# A nanobody against a bacterial heme-binding protein

The starting design is a nanobody that sets its CDR3 and framework against a largely helical face of a bacterial heme-binding protein. None of these binders has been made or assayed, and all structures and outcomes are computed.

Target: MITVVDDGGQLIYLERSDGAASGMVDASIKKAKSAALYGFSTKALEQQIVQGHPGFQNLPDILPIEGGVPVVINGQLAGAVGVAGGASVDDGAFAEKIAAALKTGN

Starting nanobody: QVQLQESGGGLVQPGGSLRLSCAASGSDISRNPSGWYRQVPGKERELVATINSAGRTFFADSARGRFTISRGNAKNTVYLQMNNLKPEDTAVYYCWSYSIEDADEFTWGQGTQVTVSS

The predicted pose of the binder on its target:
């Protein structure tokens, strides 16, 4: 499940994998929105919470689970990617690849 | 590697104001998500305020309406303006900044003490 949002968190693109559960659609959207609204990856956010900064959980519209990656071009937030449905590490790695491709226009 | 240094803390009476500064060196944070976190004695750490790369801000309920967060981009600095301070705002205040390009990590300052006492 792949979601791409703009810098305001508005949906640009959504791709549903075969057999993706409805909850994975919502998770990918929330991951993308989290990264777009705040500008940090949901992996980095998850790590901060685990490392003793649980206050980050209180941010509105947040899903602190790896798989959301901001797309930053020339220091400017351009949008974000959210991936769900696999293991968090795999979702995160895929989201990073998609974000990198979006930065270069590939 | 970015380094962050807080300043502007001190002793203030209830109802007073302080402006905290977070000066960055080693890298430009003018477009990096940044914010403030605090450690209140005897309580859990809490997030106070955030500012994203586009300048949009978010606040904890305890800070909303009293605090503002802003950037001094020409000075590579993030500010926290604290107004109408209350004794429960007494804490060590830490600034942080995030860069995806710089290892997808948060960088934290050393903290500055704010004490609100009559």
């Amino acid at each position: 499940m792949i979601t791409v949002v703009d810098d305001g968190g508005q949906l640009i693109y959504l791709e549903r994998s075969d057999g993706a559960a409805s909850g994975m659609v919502d998770a990918s959207i929330k991951k993308a929105k989290s990264a777009a609204l705040y500008g940090f990856s949901t992996k980095a956010l998850e790590q901060q919470i685990v490392q003793g900064h649980p206050g980050f959980q209180n941010l509105p519209d947040i899903l602190p689970i790896e798989g959301g990656v901001p797309v930053v071009i020339n220091g400017q937030l351009a949008g974000a990617v959210g991936v769900a449905g696999g293991a968090s590490v795999d979702d995160g790695a895929f989201a990073e690849k998609i974000a990198a491709a979006l930065k270069t226009g590939n | 590697q970015v380094q962050l240094q807080e300043s502007g803390g001190g002793l203030v009476q209830p109802g007073g104001s302080l402006r905290l500064s977070c000066a960055a060196s080693g890298s430009d944070i003018s477009r990096n998500p940044s914010g403030w976190y605090r450690q209140v004695p005897g309580k859990e750490r809490e997030l106070v305020a955030t500012i994203n790369s586009a300048g949009r801000t978010f606040f904890a309920d305890s800070a909303r309406g009293r605090f503002t967060i802003s950037r001094g981009n020409a000075k590579n600095t993030v500010y926290l303006q604290m107004n109408n301070l209350k004794p429960e705002d007494t804490a060590v205040y830490y600034c942080w900044s995030y860069s995806i390009e710089d290892a997808d990590e948060f960088t934290w300052g050393q903290g500055t003490q704010v004490t609100v006492s009559s």

Numbering is sequential along each chain, without an antibody scheme. The binder's Trp96, Tyr98 and Phe106 gather around target Phe40, while its framework Tyr37, Leu47 and Trp108 meet target Phe56. CDR2 lies by target Leu37 and Tyr38. Every replacement is made in the binder, and each round is compared with the running best, initially this design.

## Round 1

Q: Predict the consequence of p.Ser53Val and p.Phe106Glu for target engagement.

A: Probably much weaker engagement, with no reliable binding pose. CDR2's Ser53 only grazes target Leu77, but Phe106 nestles among target Phe40, Ala44, Gln48 and Phe56. Burying a charge there is plausibly costly.

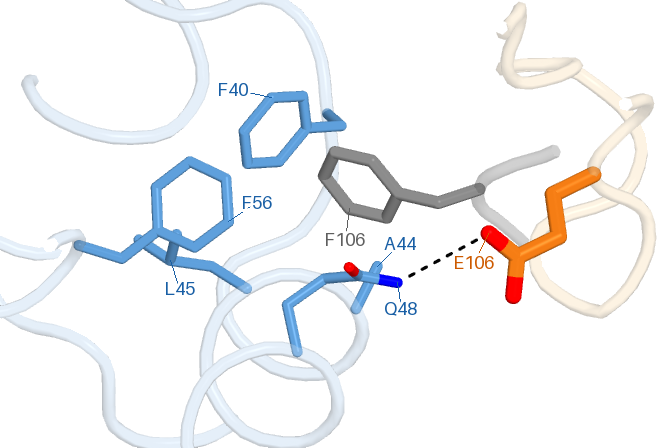
The site of p.Phe106Glu with target Phe40, Ala44, Gln48 and Phe56, showing the old side chain in gray, the new in orange and the target in blue. Each close-up shows one of several predicted models, with close polar atoms joined by dashes; a bond that most other predictions lack is treated as absent in the text.

## Round 2

Q: Is p.Arg31Ile with p.Arg56Ser and p.Glu101Asp a gain-of-affinity combination?

A: No, predicted affinity is about unchanged. In CDR1, isoleucine rests on target Gly75 as arginine does. CDR2's Ser56 gives up a faint contact with target Leu37, and CDR3's Asp101 those with target Val72 and Lys103. These peripheral contacts seem to contribute little.

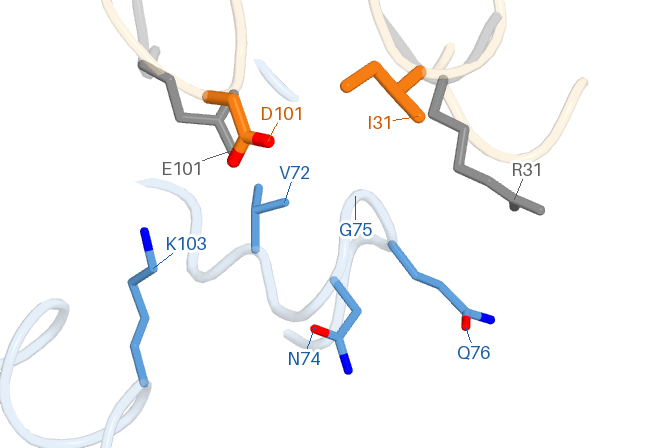
The sites of p.Arg31Ile and p.Glu101Asp with target Val72, Gly75 and Lys103.

## Round 3

Q: Verdict on p.Phe58Met, p.Glu101Ala and p.Phe106Tyr?

A: Predicted to be strongly detrimental, and the model finds no dependable pose. The ring at CDR2 position 58 that meets target Tyr38 is gone, as is Glu101's marginal contact. Tyr106 may also bring an unwelcome hydroxyl into a mostly nonpolar site.

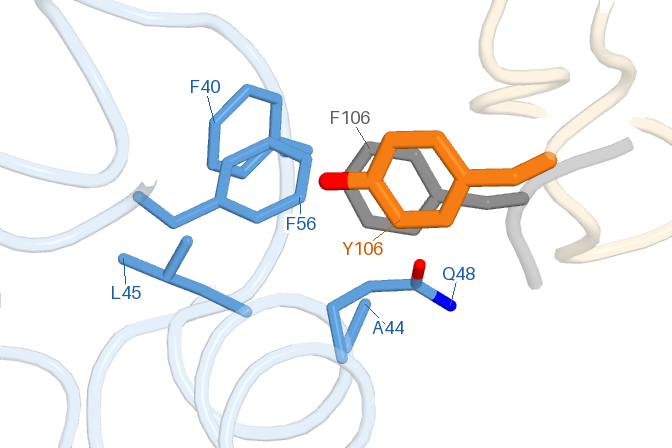
The site of p.Phe106Tyr with target Phe40, Ala44, Gln48 and Phe56.

## Round 4

Q: How do p.Ala54Leu, p.Phe58Tyr and p.Ile100Glu affect target engagement?

A: Engagement is probably stronger. In CDR2, Leu54 reaches target Asp7, Gln76 and Leu77, where alanine makes no lasting contact. The ring at 58 moves from target Tyr38 to Leu59 and Pro60. CDR3 position 100 trades packing against target Pro70 and Val72 for a salt bridge to target Lys103. Any of these could help, and all three enter the running best.

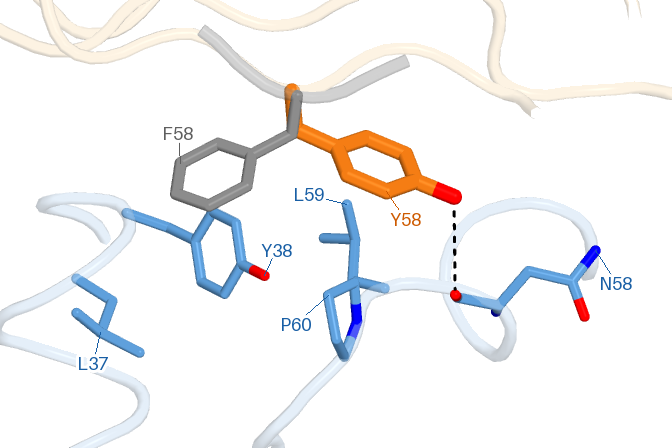
The site of p.Phe58Tyr with target Tyr38, Leu59 and Pro60.

## Round 5

Q: Do p.Asn52Phe, p.Tyr98Trp and p.Glu100Ile bring a gain of affinity?

A: No, predicted affinity falls sharply, and no convincing complex forms. CDR2's Asn52 hydrogen-bonds to the backbone of target Leu37, and Tyr98 to that of target Ser41. Phenylalanine cannot supply such a side-chain bond, and tryptophan may fit poorly. Ile100 also forfeits the salt bridge.

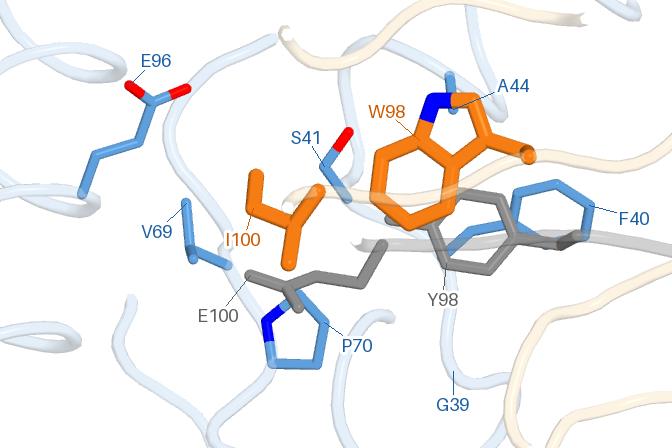
The sites of p.Tyr98Trp and p.Glu100Ile with target Phe40, Ser41 and Pro70.

## Round 6

Q: Verdict on p.Asn52Gly, p.Arg56His and p.Tyr58Gln?

A: Strongly detrimental in the model. Gly52 loses the bond to target Leu37 and only brushes Tyr38, while His56 loses arginine's bond to the backbone of target Asp7. Gln58 meets target Tyr38 and Pro60 but leaves Leu59. CDR2 appears to lose several anchors together.

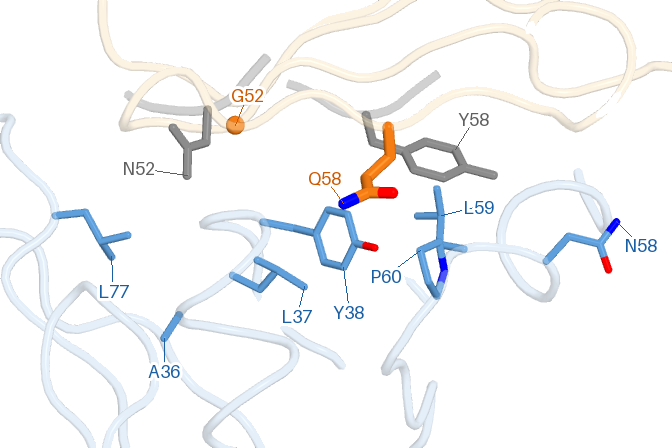
The sites of p.Tyr58Gln and p.Asn52Gly with target Leu37, Tyr38, Leu59 and Pro60.

## Round 7

Q: Predict the consequence of p.Ser53Thr and p.Tyr58Leu.

A: Probably weaker engagement. Thr53, like serine, hardly reaches the target. Leu58 turns from target Leu59 and Pro60 toward Leu37 and Tyr38, and the binder's Asn52 stops packing against that tyrosine. A flat ring may suit this site better than a branched chain.

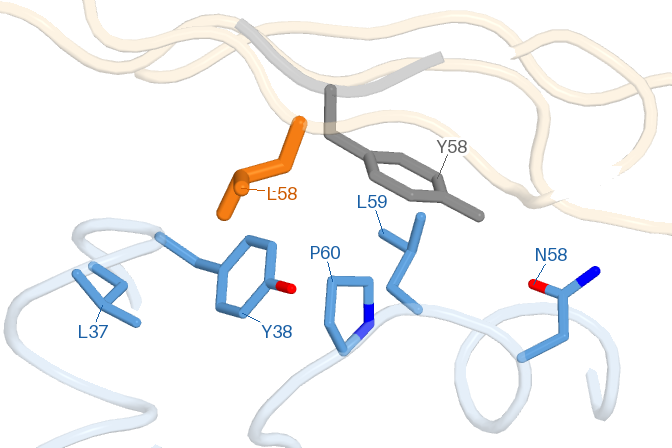
The site of p.Tyr58Leu with target Leu37, Tyr38, Leu59 and Pro60.

## Round 8

Q: Is p.Asp104Gln a gain-of-affinity replacement?

A: No, computed affinity stays about the same. CDR3's Asp104 hydrogen-bonds to target Ser41 but sits near the like charge of target Glu96. Glutamine sheds both bond and repulsion, which may cancel. The binder's Glu100 also exchanges its salt bridge for contact with target Pro70 and Val72.

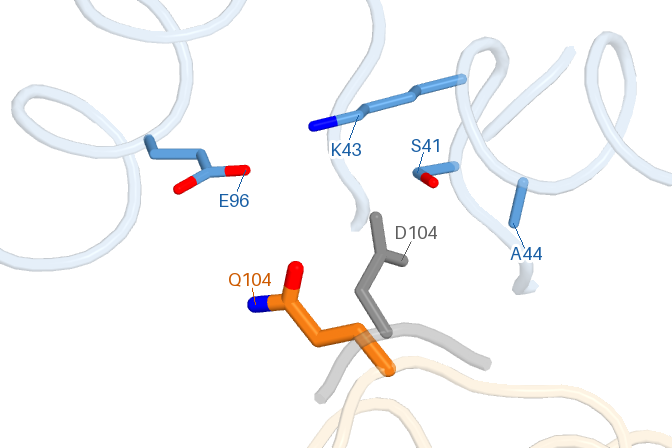
The site of p.Asp104Gln with target Ser41, Ala44 and Glu96.

## Round 9

Q: Verdict on p.Pro33Gln and p.Tyr98Lys?

A: Expected to be very detrimental, with no trustworthy pose. CDR1's Pro33 lies against target Gly39, and Tyr98 covers target Gly39, Phe40 and Ala44. Flexible polar chains are likely poor substitutes for rings on this surface.

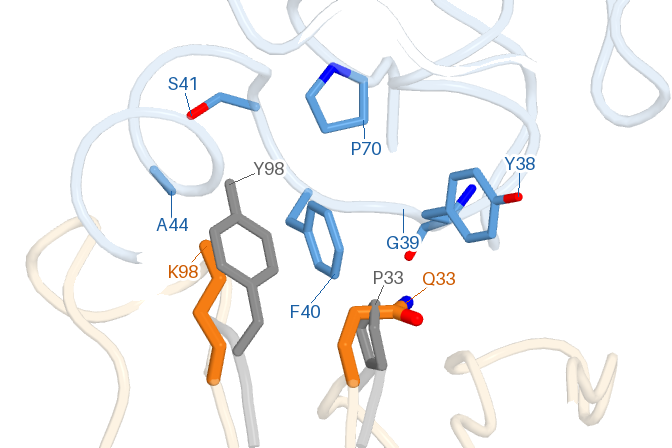
The sites of p.Tyr98Lys and p.Pro33Gln with target Gly39, Phe40 and Ala44.

## Round 10

Q: What do p.Arg31Glu and p.Tyr98Glu mean for target engagement?

A: It probably weakens. Glu31 stays on target Gly75 but loses arginine's bond to the backbone of target Asn74. Glu98 only skims target Gly39 and Phe40, without the Ser41 bond, and the binder's Glu100 loses its salt bridge. Since position 31 tolerates isoleucine in round 2, the missing ring is the likelier cause.

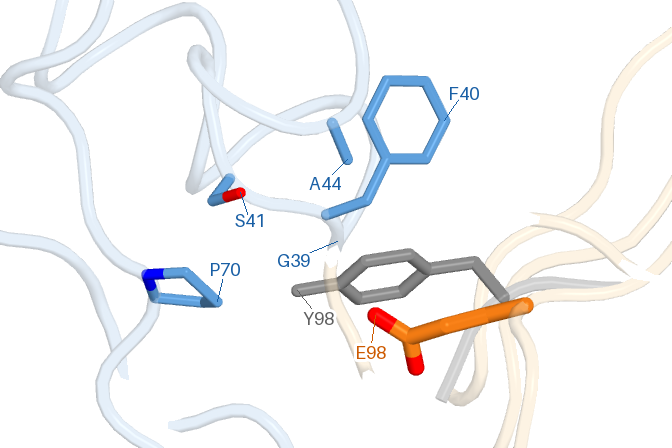
The site of p.Tyr98Glu with target Gly39, Phe40 and Ser41.

## Round 11

Q: Is p.Asn52Trp with p.Leu54Gly and p.Asp104Gln a gain-of-affinity combination?

A: No, modelled affinity drops greatly. Trp52 spreads over target Tyr38, Phe40 and Leu59 but gives up the Leu37 bond, and Gly54 abandons leucine's contacts. Gln104 again loses the bond to target Ser41, but is neutral alone, so suspicion falls on the CDR2 pair.

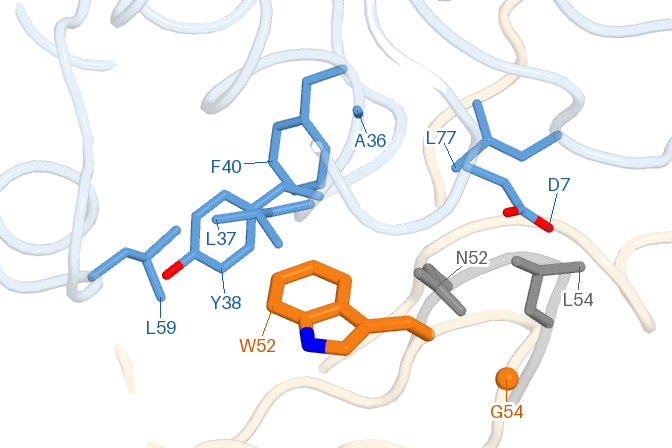
The sites of p.Asn52Trp and p.Leu54Gly with target Asp7, Leu37, Tyr38 and Leu77.

## Round 12

Q: Verdict on p.Phe106Ser?

A: Predicted to be severely detrimental, leaving no credible pose. This lone replacement shows how much the model depends on Phe106. Small, polar serine presumably cannot fill the space among target Phe40, Ala44, Gln48 and Phe56.

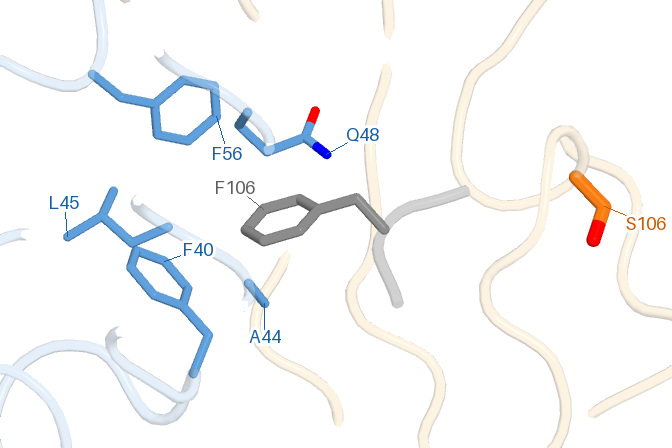
The p.Phe106Ser variant overlaid on the earlier pose, with target Phe40, Ala44, Gln48 and Phe56.

## Round 13

Q: Predict the consequence of p.Leu54Ile, p.Tyr58Ile and p.Glu100Pro.

A: Probably weaker engagement. Ile54 keeps target Asp7 but misses Gln76 and Leu77. Ile58 retains target Pro60 while swapping Leu59 for Leu37 and Tyr38. Pro100 loses the salt bridge and gains nothing. Shape, beyond hydrophobicity alone, may matter in CDR2.

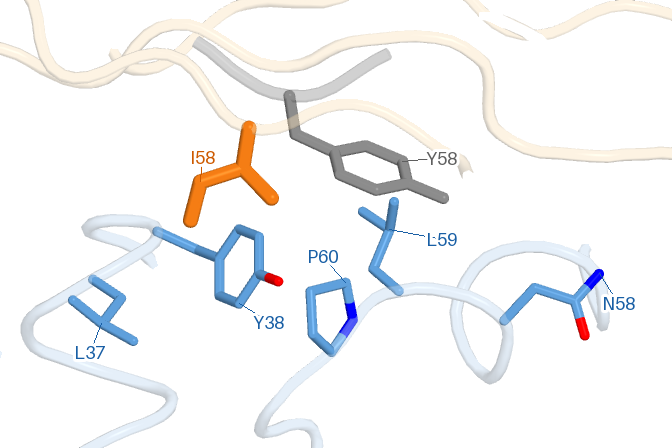
The site of p.Tyr58Ile with target Leu37, Tyr38, Leu59 and Pro60.

## Round 14

Q: Do p.Ser53Phe and p.Arg56Glu bring a gain of affinity?

A: No, they are predicted to reduce it. Phe53 gains contact with target Val72 and Leu77, but Glu56 loses the bond to the backbone of target Asp7, and the binder's Leu54 also leaves Asp7. An acid near that aspartate may be unfavorable, or the new ring may displace the loop.

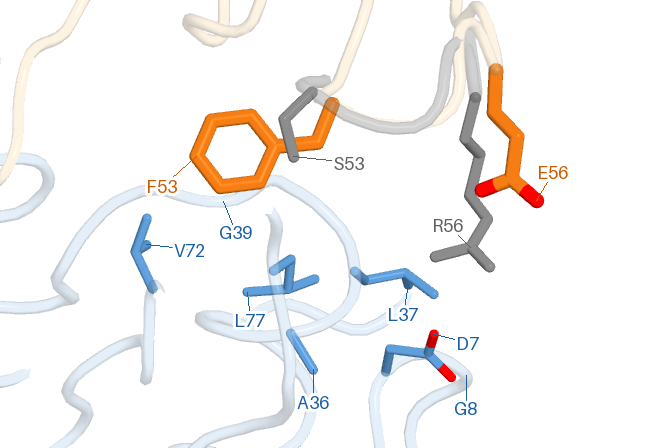
The sites of p.Ser53Phe and p.Arg56Glu with target Asp7, Leu37, Val72 and Leu77.

## Round 15

Q: Verdict on p.Arg56Met, p.Tyr58Gly and p.Phe106Tyr?

A: Strongly detrimental by prediction, with no settled pose. Methionine cannot make arginine's bond to target Asp7, and glycine removes the ring from target Leu59 and Pro60. Tyr106 may again sit badly by target Phe40 and Phe56, but as in round 3, position 58 changes too.

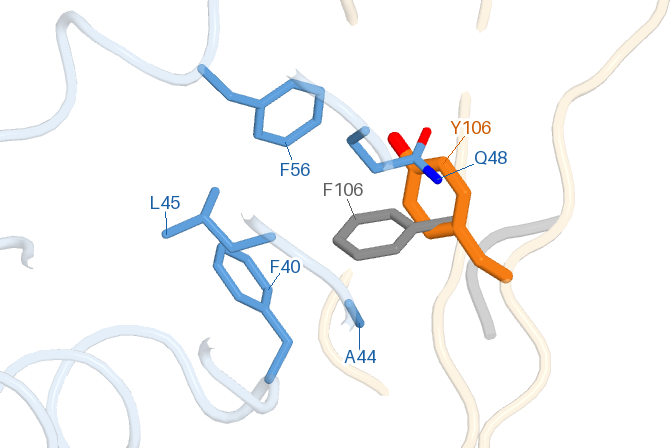
The p.Phe106Tyr variant overlaid on the earlier pose, with target Phe40, Ala44, Gln48 and Phe56.

## Round 16

Q: How do p.Thr50Trp and p.Phe106Lys affect target engagement?

A: It is probably far weaker, and the binder cannot be placed reliably. CDR2's Thr50 lightly touches target Tyr38 and Leu59, where tryptophan might crowd. Lys106 replaces the ring with a charge, consistent with a site that prefers nonpolar bulk.

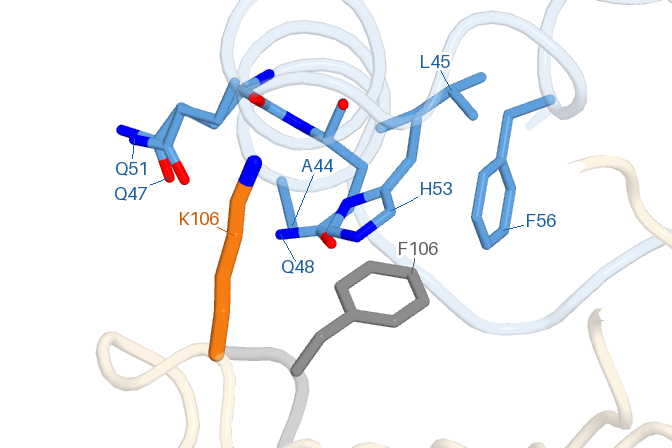
The p.Phe106Lys variant overlaid on the earlier pose, with target Ala44, Gln48 and Phe56.

## Round 17

Q: Is p.Ser53Gly a gain-of-affinity replacement?

A: Yes, predicted affinity improves, and Gly53 joins the running best. Serine only grazes target Gln76 and Leu77, and glycine makes no lasting contact. The binder's Arg56 gains target Leu37, while its Leu47 leaves target Gly55. These contacts do not clearly explain the gain; glycine may let CDR2 turn more comfortably.

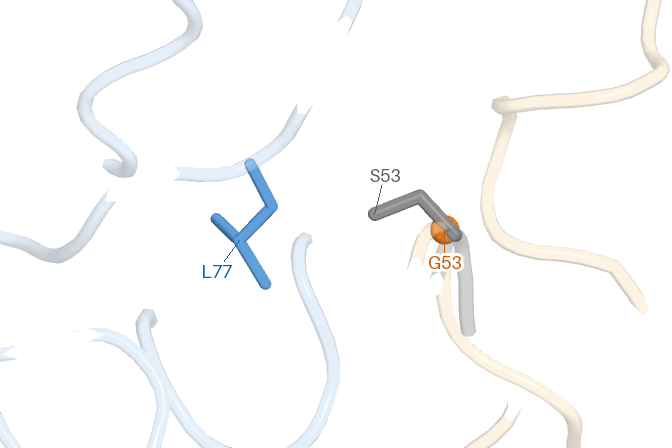
The site of p.Ser53Gly with target Leu77.

## Round 18

Q: Verdict on p.Arg31Lys, p.Leu54Gly and p.Asp104Trp?

A: Computed to be highly detrimental. Lys31 keeps target Gly75 but loses Asn74 and Gln76. Trp104 drops the bond to target Ser41 and merely brushes Ala44. Gly54 again vacates target Asp7, Gln76 and Leu77, which with round 11 suggests that leucine matters.

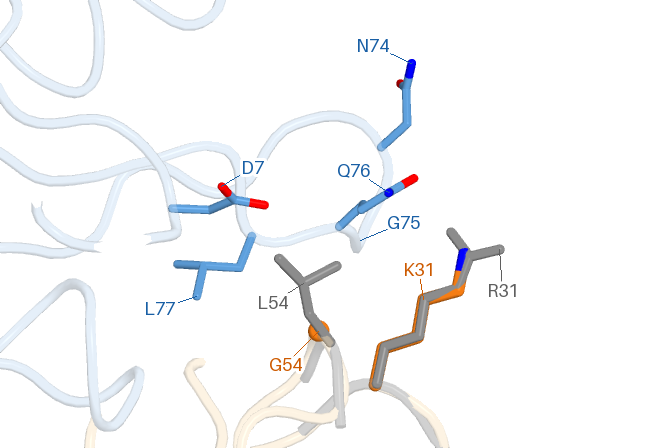
The sites of p.Arg31Lys and p.Leu54Gly with target Asp7, Asn74, Gln76 and Leu77.

## Round 19

Q: Predict the consequence of p.Ala103Thr and p.Asp104Gln.

A: Probably stronger engagement, and both are kept. CDR3 position 103 makes no lasting contact before or after. Gln104 loses the bond to target Ser41 and the repulsion from target Glu96. The binder's Glu100 and Glu101 now rest on target Val72, and Glu101 bonds to the backbone of target Gly75. CDR3 may settle differently, but Gln104 alone is neutral before Gly53 arrives, so neither replacement can take sole credit.

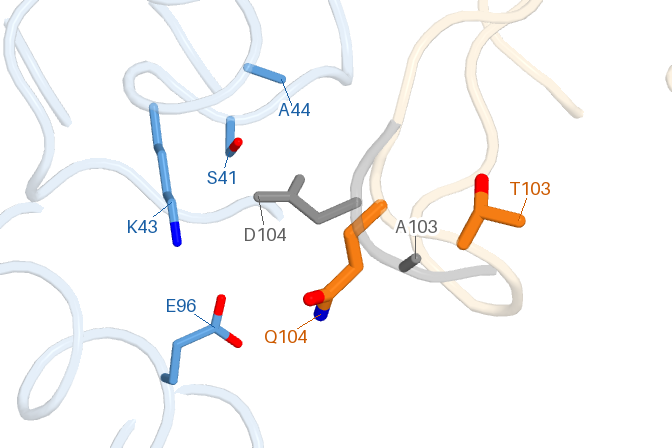
The sites of p.Asp104Gln and p.Ala103Thr with target Ser41, Ala44 and Glu96.

## What this target wants

The best design overall carries p.Ser53Gly, p.Ala54Leu, p.Phe58Tyr, p.Ile100Glu, p.Ala103Thr and p.Asp104Gln. It is predicted to bind far better than the start, with a confidently modelled interface.

Final nanobody: QVQLQESGGGLVQPGGSLRLSCAASGSDISRNPSGWYRQVPGKERELVATINGLGRTYFADSARGRFTISRGNAKNTVYLQMNNLKPEDTAVYYCWSYSEEDTQEFTWGQGTQVTVSS

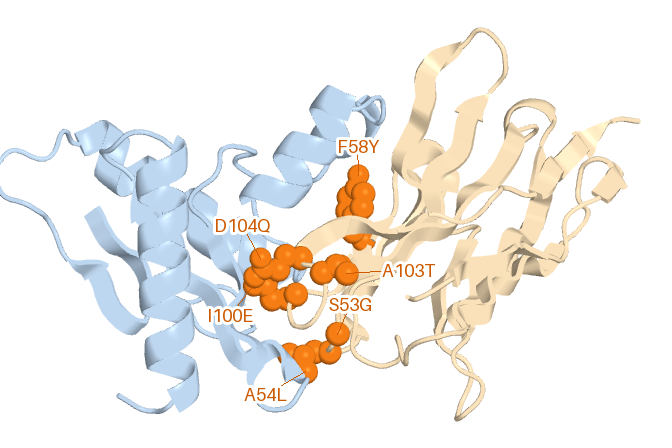
The final complex, with the target in pale blue, the binder in pale orange and side chains that differ from the start as orange spheres.

The predictions favor an aromatic core over target Phe40 and Phe56. The binder's Phe106 has the clearest support, followed by Tyr98 with its bond to the backbone of target Ser41. Binder Tyr37, Leu47, Trp96 and Trp108 complete this core but are never varied.

In CDR2, they favor Asn52 for its bond to target Leu37, glycine at 53, leucine at 54 to reach target Asp7, Gln76 and Leu77, and tyrosine at 58 over target Leu59 and Pro60. Only the glycine is tested alone. At CDR3's edge, they accept a neutral side chain at 104 near target Glu96, and acids at 100 and 101 against target Val72, with no Lys103 salt bridge in the final model.

The predictions argue against small or charged residues at binder positions 98 and 106, and against losing Asn52, Leu54 or the ring at 58. They also caution against bulk for its own sake, since Trp52 and Phe53 both add contacts in designs predicted to bind more weakly.